The target is a DUF1450 domain-containing protein from Thermococcus, possibly a single domain of it: MEAKVCKFCAGERLDEVVNVLREAGYEVSVEGCIGLCAKYDCGRINVIAGEAEISASGMEELITHLKAMGVGR

The starting antibody Fv, numbered sequentially along each chain: VH: QVQLVQSGAEVKKPGASVKVSCKASGYNFASGFMHWVRQAPGQGLEWMGWILPKYDFTNYAQKVQGRVTMTADTSTSTAYMDLRSLRSDDTAVYYCARLRYSSEDHVWGQGTTVTVSS VL: DIVMTQTPLSLSVTPGQPASISCKSSQSLLDSFGINALYWYLQKPGQPPQLLIYEASNRASGVPDRFSGSGSGTDFTLKISRVEAEDVGIYYCMQRIGTPNTFGQGTKVEIK

Predicted starting complex, target first:
């Protein structure tokens, strides 16, 4: 299952976001624009995980979304 | 310089629980994933799950889901693996491990032998 | 789950002779950054596994240059150019592209 990460939105948290998504079992790609910042703020972590759009204020909210989506495959 | 030191061997009866500890040093424990891997006698390696201590974020192998709890105490840099409702086929050496993706810094604990027999 | 298949499962080698171990995965281990998430470990008798090769072809520090890894995608090989007595043990490949992380069945290397 693929995950796309907006590198400009993630900023300094990019490495941590990528690492967490990989360990959750996603095949991660880092992209310049994934189309989410027009809908959500670019100052957030914006990710497309599978078909799910995730916008999180930080790592704790991102992990909460991943738990809700059934991390563990 | 990274070290993982595990608790001692355990002998248990079926139906009991075991809690193995893994004390880490030499890296940022809270921000690193800690994996648990086991090896039954004469068998290969089987991944059991991981914990990311900073966020209390866990992921368990389906085979042990419902029977395992992985926890961590960041103040002592110690990870724990609690396996409940033990069966004879849980007899194994249990390892904690720092497994990396882009780095050579892979470190394994010395292993904890858990024997489950009636 | 990604199935990792090692061949052979057992290998008996005259000292100083080469050895080769194959690891095949049921899915590509090549990530979007061009990294093969494939790792080789040696487990010596009575010890935990120790890393030999990371990212399919990079030797870990302290690993002798007689060890080399190659391959990409689904087919990977560990070669030992001249087997020594200290190389005895069980060799495992491991993938980290998917969860659960999975290991090959192991290849036992012995000196004959």
């Amino acid at each position: 299952m693929e995950a796309k990460v907006c590198k400009f939105c993630a900023g300094e948290r990019l490495d941590e976001v990528v690492n967490v998504l990989r360990e959750a079992g996603y095949e991660v790609s880092v992209e310049g624009c994934i189309g989410l910042c027009a809908k959500y703020d670019c100052g957030r972590i914006n990710v497309i995980a599978g078909e799910a759009e995730i916008s999180a204020s930080g790592m704790e909210e991102l992990i909460t979304h991943l738990k809700a989506m059934g991390v563990g495959r | 310089q990274v070290q993982l030191v595990q608790s001692g061997a355990e002998v248990k009866k079926p139906g009991a629980s075991v809690k193995v500890s893994c004390k880490a040093s030499g890296y940022n424990f809270a921000s690193g994933f800690m994996h648990w891997v086991r090896q039954a006698p004469g068998q290969g390696l089987e991944w059991m799950g991981w914990i990311l201590p900073k966020y209390d974020f866990t992921n368990y192998a389906q085979k042990v889901q419902g029977r395992v709890t992985m926890t961590a105490d960041t103040s002592t840099s110690t990870a724990y693996m609690d396996l409940r409702s033990l069966r004879s086929d849980d007899t194994a050496v249990y390892y904690c491990a720092r497994l990396r993706y882009s780095s050579e810094d892979h470190v394994w604990g010395q292993g904890t032998t858990v024997t489950v027999s009636s | 789950d990604i199935v990792m298949t090692q061949t052979p499962l057992s290998l008996s080698v005259t000292p100083g002779q080469p050895a080769s171990i194959s690891c095949k995965s049921s899915q590509s281990l090549l990530d979007s950054f061009g990294i093969n998430a494939l790792y080789w470990y040696l487990q010596k008798p009575g010890q935990p596994p120790q890393l030999l090769i990371y990212e399919a072809s990079n030797r870990a520090s302290g690993v002798p240059d007689r060890f080399s890894g190659s391959g990409s995608g689904t087919d990977f090989t560990l070669k030992i150019s001249r087997v020594e007595a200290e190389d005895v043990g069980i060799y495992y490949c491991m993938q980290r592209i998917g969860t659960p992380n999975t290991f090959g069945q192991g290849t036992k290397v012995e000196i004959k």

All structures and outcomes are computed rather than measured, each effect coming from a comparison of predicted interfaces.

## Round 1: light-chain Thr99

Q: Does light-chain Thr99Glu impair binding to the target?

A: Yes, predicted binding is severely impaired. Thr99, in CDR-L3, hydrogen bonds to the backbone of target Glu23, whereas the mutant has no reliably modelled binding position. Placing one negative charge near another probably causes repulsion. The starting design remains the template for further mutations.

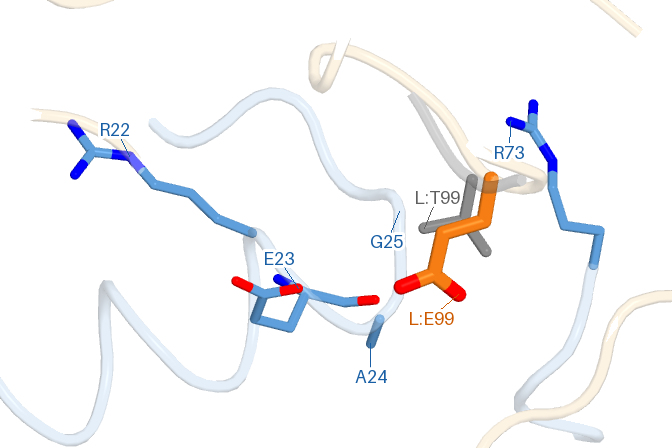
Light-chain Thr99Glu overlaid on the template's pose near target Glu23 and Ala24, with the old side chain gray, the new one orange and target residues blue. Dashes in these pictures mark polar contacts in a single prediction; the text follows the consensus of the predictions, so the two can differ.

## Round 2: heavy-chain Phe57

Q: Is heavy-chain Phe57Glu deleterious to binding?

A: Yes, it is predicted to be highly deleterious. This CDR-H2 ring rests against target Ile63, Lys67 and Val71, and with glutamate the complex becomes uncertain. Despite the nearby lysine, the patch seems to need a nonpolar partner. Phe57 stays.

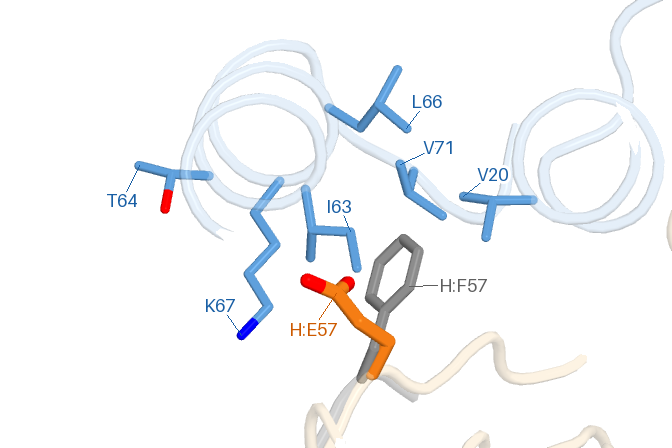
Heavy-chain Phe57Glu overlaid on the template's pose beside target Ile63, Lys67 and Val71.

## Round 3: heavy-chain Tyr55

Q: What does heavy-chain Tyr55Phe do to the strength of the complex?

A: It greatly weakens the modelled complex. Tyr55, in CDR-H2, hydrogen bonds to target Glu16 and lies against target Met59, Glu60 and Ile63. Phenylalanine lacks only the hydroxyl, yet the mutant cannot be placed with confidence, suggesting that this polar tip matters. Tyr55 is kept.

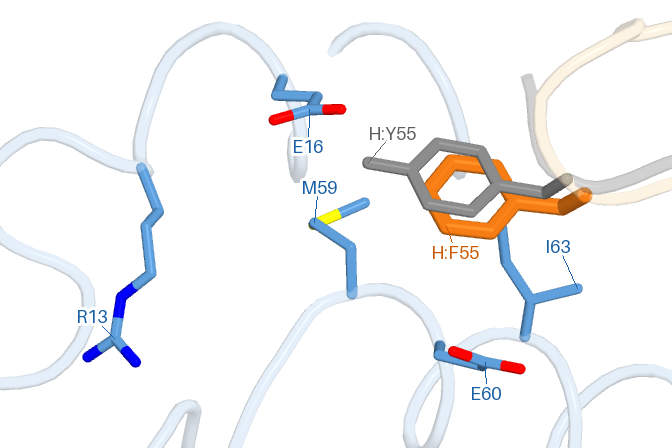
Heavy-chain Tyr55Phe with target Glu16, Met59, Glu60 and Ile63.

## Round 4: light-chain Arg96

Q: How does light-chain Arg96His rate as a change to binding?

A: Very harmful, by prediction. Arg96, in CDR-L3, forms a salt bridge with target Glu23, and histidine yields no dependable arrangement of the complex. Shorter and mostly uncharged, it probably cannot replace that pairing. The template retains arginine.

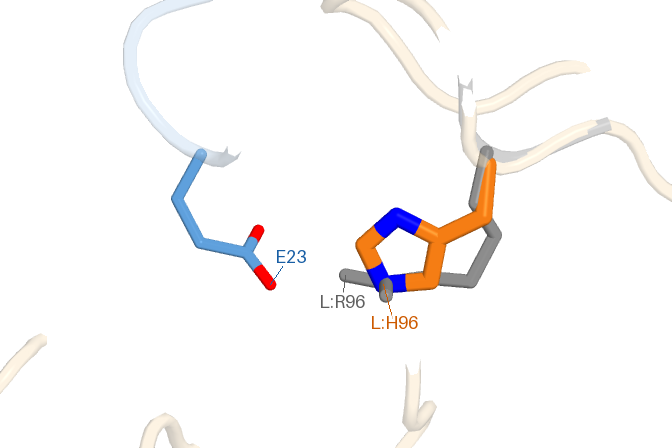
Light-chain Arg96His overlaid on the template's pose next to target Glu23.

## Round 5: light-chain Ser32

Q: Does light-chain Ser32Asn impair binding?

A: No, it improves predicted binding. Ser32, in CDR-L1, hydrogen bonds to the backbone of target Val28 and touches target Ser29. Asparagine preserves the bond and leans on target Glu27 instead, while heavy-chain Gln65 gains contact with target Arg73. A somewhat longer polar side chain may fit this strand better. The mutant becomes the template.

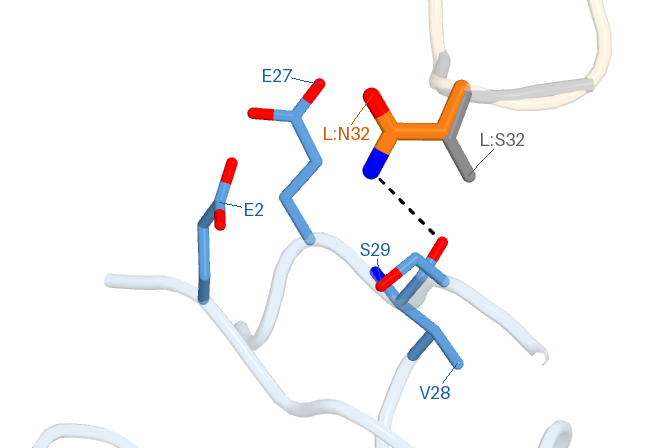
Light-chain Ser32Asn alongside target Glu27, Val28 and Ser29.

## Round 6: heavy-chain Tyr55

Q: Is heavy-chain Tyr55Met deleterious to binding?

A: Yes, strongly so in the prediction. Tyrosine sits against target Met59, Glu60 and Ile63, but methionine leaves the antibody's placement unresolved. Since phenylalanine also fares badly, hydrophobic bulk alone appears insufficient here. Tyr55 stays.

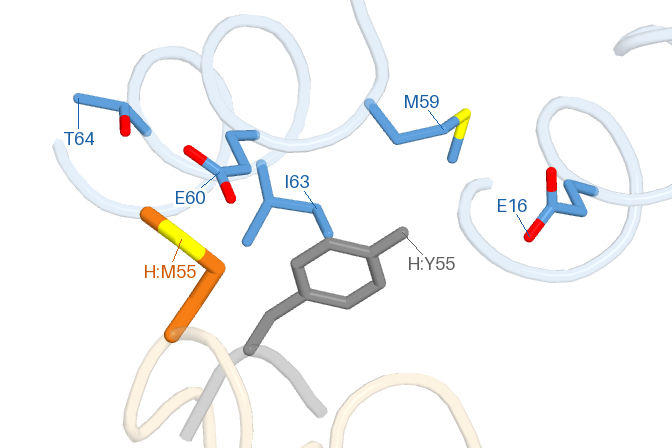
Heavy-chain Tyr55Met near target Glu16, Met59, Glu60 and Ile63.

## Round 7: light-chain Asn32

Q: What does light-chain Asn32Trp do to the strength of the complex?

A: It is predicted to weaken it. Tryptophan lies against target Ser29 and Val30, giving up asparagine's contact with target Glu27 and its hydrogen bond to the Val28 backbone. The larger surface apparently fails to make up for a bond that both serine and asparagine provide. Asn32 is retained.

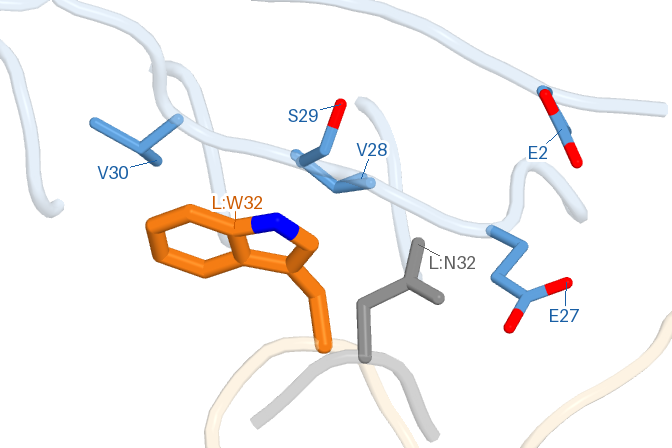
Light-chain Asn32Trp beside target Glu27, Val28, Ser29 and Val30.

## Round 8: light-chain Phe33

Q: How does light-chain Phe33Trp rate as a change to binding?

A: Most likely harmful, as modelled. This CDR-L1 phenylalanine contacts target Arg22 and Val30. Tryptophan keeps Val30, loses Arg22 and hydrogen bonds to the backbone of target Val28, while light-chain Asn32 loses its own bond there. The indole seems to displace a neighbor's interaction for no net gain. The template is unchanged.

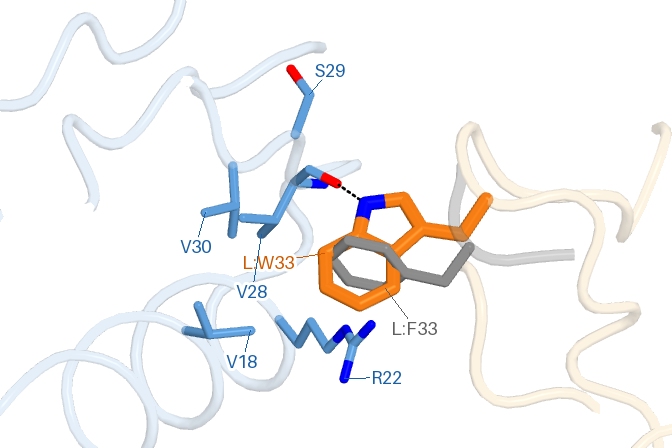
Light-chain Phe33Trp among target Arg22, Val28 and Val30.

## Round 9: light-chain Ile97

Q: Does light-chain Ile97Gln impair binding?

A: Yes, computed binding falls sharply. Ile97, in CDR-L3, has no consistent contact with the target, and glutamine only grazes target Glu27. These contacts do not explain the loss, though isoleucine might support the loop's shape. Ile97 stays.

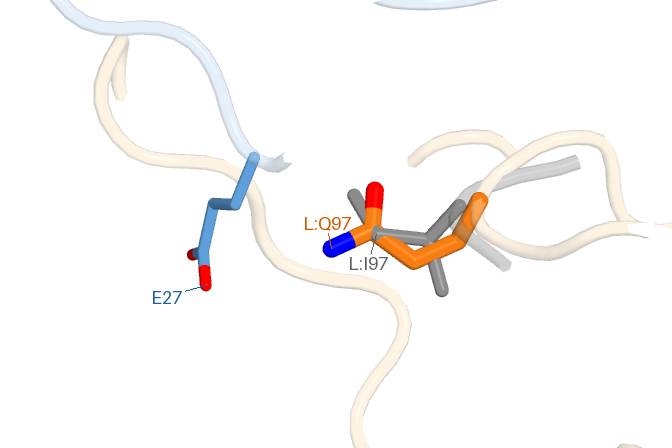
Light-chain Ile97Gln near target Glu27.

## Round 10: heavy-chain Phe57

Q: Is heavy-chain Phe57Leu deleterious to binding?

A: Yes, the predicted penalty is large. In the current template, phenylalanine covers target Ile63, Leu66, Lys67 and Val71. Leucine misses Leu66, and heavy-chain Asn59 loses touch with target Gly72. Gains elsewhere, including a backbone hydrogen bond between heavy-chain Thr58 and target Gly72, do not compensate. The patch probably prefers a broad ring to a smaller branched side chain, and Phe57 is kept.

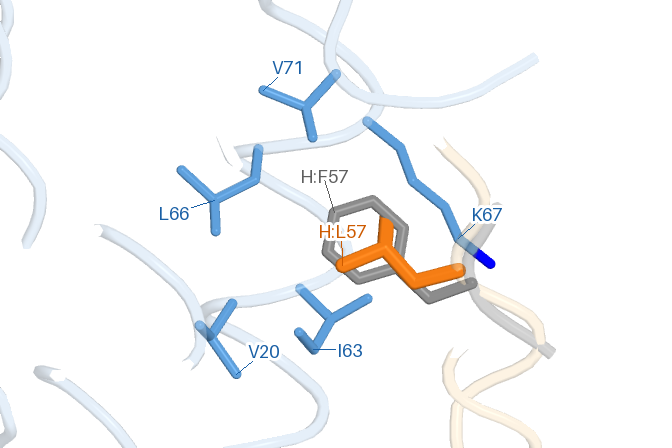
Heavy-chain Phe57Leu with target Ile63, Leu66, Lys67 and Val71.

## Round 11: heavy-chain Phe33

Q: What does heavy-chain Phe33Tyr do to the strength of the complex?

A: It weakens the computed complex. This CDR-H1 ring rests on Val20 and Glu23 of a target helix. Tyrosine keeps only Glu23, while heavy-chain Phe57 picks up Val20. The added hydroxyl may shift the ring away from the nonpolar valine. The template keeps phenylalanine.

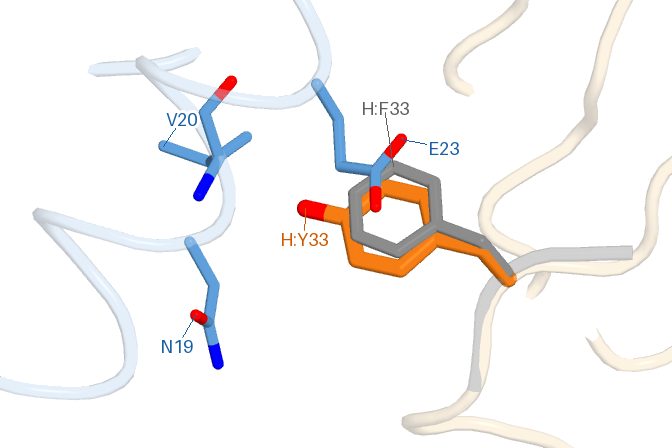
Heavy-chain Phe33Tyr beside target Asn19, Val20 and Glu23.

## Round 12: heavy-chain Phe33

Q: How does heavy-chain Phe33Ile rate as a change to binding?

A: It is expected to be very harmful. Where phenylalanine meets target Val20 and Glu23, isoleucine gives no trustworthy bound structure. Tyrosine's smaller penalty suggests that a flat aromatic face matters more than hydrophobicity alone. The mutation is dropped.

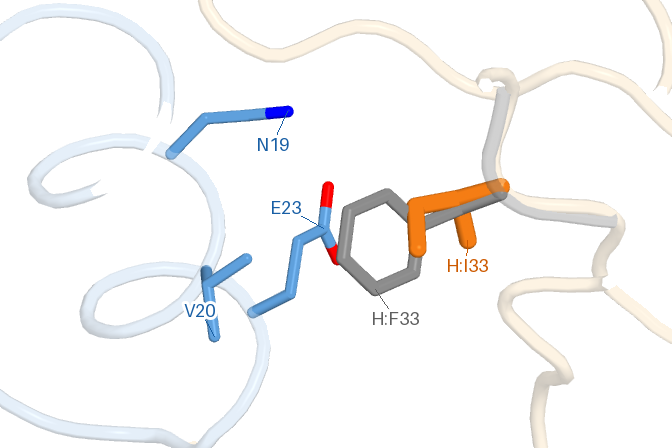
Heavy-chain Phe33Ile overlaid on the template's pose near target Asn19, Val20 and Glu23.

## Round 13: light-chain Thr99

Q: Does light-chain Thr99Leu impair binding?

A: No, modelled binding improves. In this template, threonine only brushes target Glu23, Ala24 and Gly25, whereas leucine settles against Ala24 and Gly25. Heavy-chain Phe57 also gains target Gly72, and heavy-chain Gln65 loses target Arg73. Leucine plausibly covers the small residues at the helix end without the charge that glutamate brings. It joins light-chain Asn32 in the template.

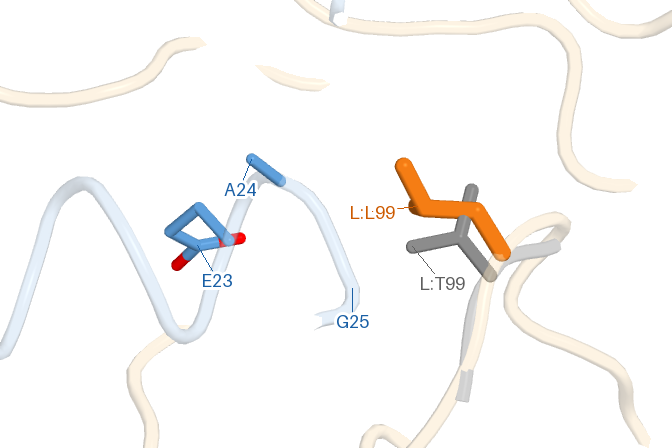
Light-chain Thr99Leu with target Glu23, Ala24 and Gly25.

## Round 14: light-chain Arg96

Q: Is light-chain Arg96Thr deleterious to binding?

A: Yes, severely, according to the prediction. The salt bridge to target Glu23 disappears, and threonine makes no lasting contact in its place. Heavy-chain Trp50 also loses its packing against Glu23, and light-chain Asp31 its salt bridge to target Arg22. Together with the histidine result, this suggests that arginine's reach and charge steady the surrounding interface. Arg96 stays.

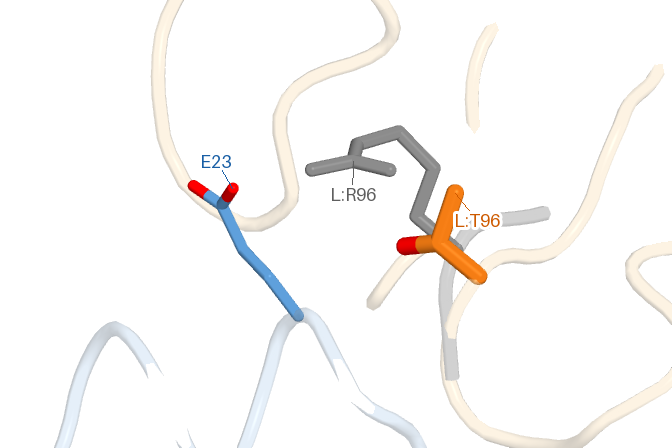
Light-chain Arg96Thr near target Glu23.

## Round 15: light-chain Ala37

Q: What does light-chain Ala37Leu do to the strength of the complex?

A: It is predicted to strengthen it. Ala37, in CDR-L1, has no regular contact with the target, and leucine only just reaches target Arg22. Elsewhere, heavy-chain His35 gains a hydrogen bond to target Glu23, and heavy-chain Tyr101 bonds to the backbones of target Arg22 and Glu23, although heavy-chain Phe57 loses target Val71. The benefit may be indirect, with the extra bulk positioning nearby side chains. Leu37 is carried forward.

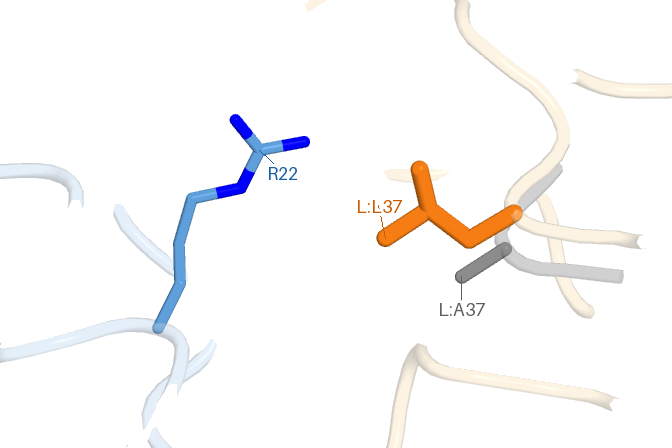
Light-chain Ala37Leu next to target Arg22.

## The resulting design

The best design carries light-chain Ser32Asn/Ala37Leu/Thr99Leu. It ranks far above the start in predicted binding, and its interface is modelled with confidence.

Its sequence is: VH: QVQLVQSGAEVKKPGASVKVSCKASGYNFASGFMHWVRQAPGQGLEWMGWILPKYDFTNYAQKVQGRVTMTADTSTSTAYMDLRSLRSDDTAVYYCARLRYSSEDHVWGQGTTVTVSS VL: DIVMTQTPLSLSVTPGQPASISCKSSQSLLDNFGINLLYWYLQKPGQPPQLLIYEASNRASGVPDRFSGSGSGTDFTLKISRVEAEDVGIYYCMQRIGLPNTFGQGTKVEIK

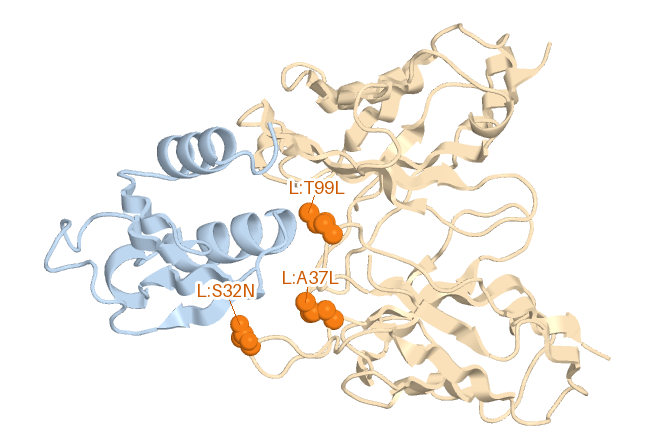
The whole final complex, with the target pale blue, the antibody pale orange and the side chains of light-chain Ser32Asn/Ala37Leu/Thr99Leu as orange spheres.

## What the target wants

The predictions favor a binder that surrounds target Arg22 and Glu23. Light-chain Asp31 and Arg96 supply the opposite charges, while heavy-chain His35, Trp50 and Tyr101 add hydrogen bonds. Nearby, leucine is favored at light-chain position 99, where it covers target Ala24 and Gly25, and at light-chain position 37, where it may act indirectly.

Against the target's helices, the predictions prefer aromatic rings: phenylalanine at heavy-chain positions 33 and 57, and tyrosine at 55. That tyrosine outperforms phenylalanine and methionine, although its hydrogen bond to target Glu16 is absent from the final model and may not be the whole reason. Along the target strand, they favor a compact polar residue at light-chain position 32 that bonds to the backbone of target Val28, with light-chain Phe33 beside it.

The changes to avoid, by prediction, are glutamate at light-chain 99 or heavy-chain 57, tryptophan at light-chain 32 or 33, shorter replacements for light-chain Arg96, and loss of the rings at heavy-chain 33, 55 or 57. Even an added hydroxyl on heavy-chain Phe33 is disfavored, as is glutamine in place of light-chain Ile97, a residue with no evident partner on the target.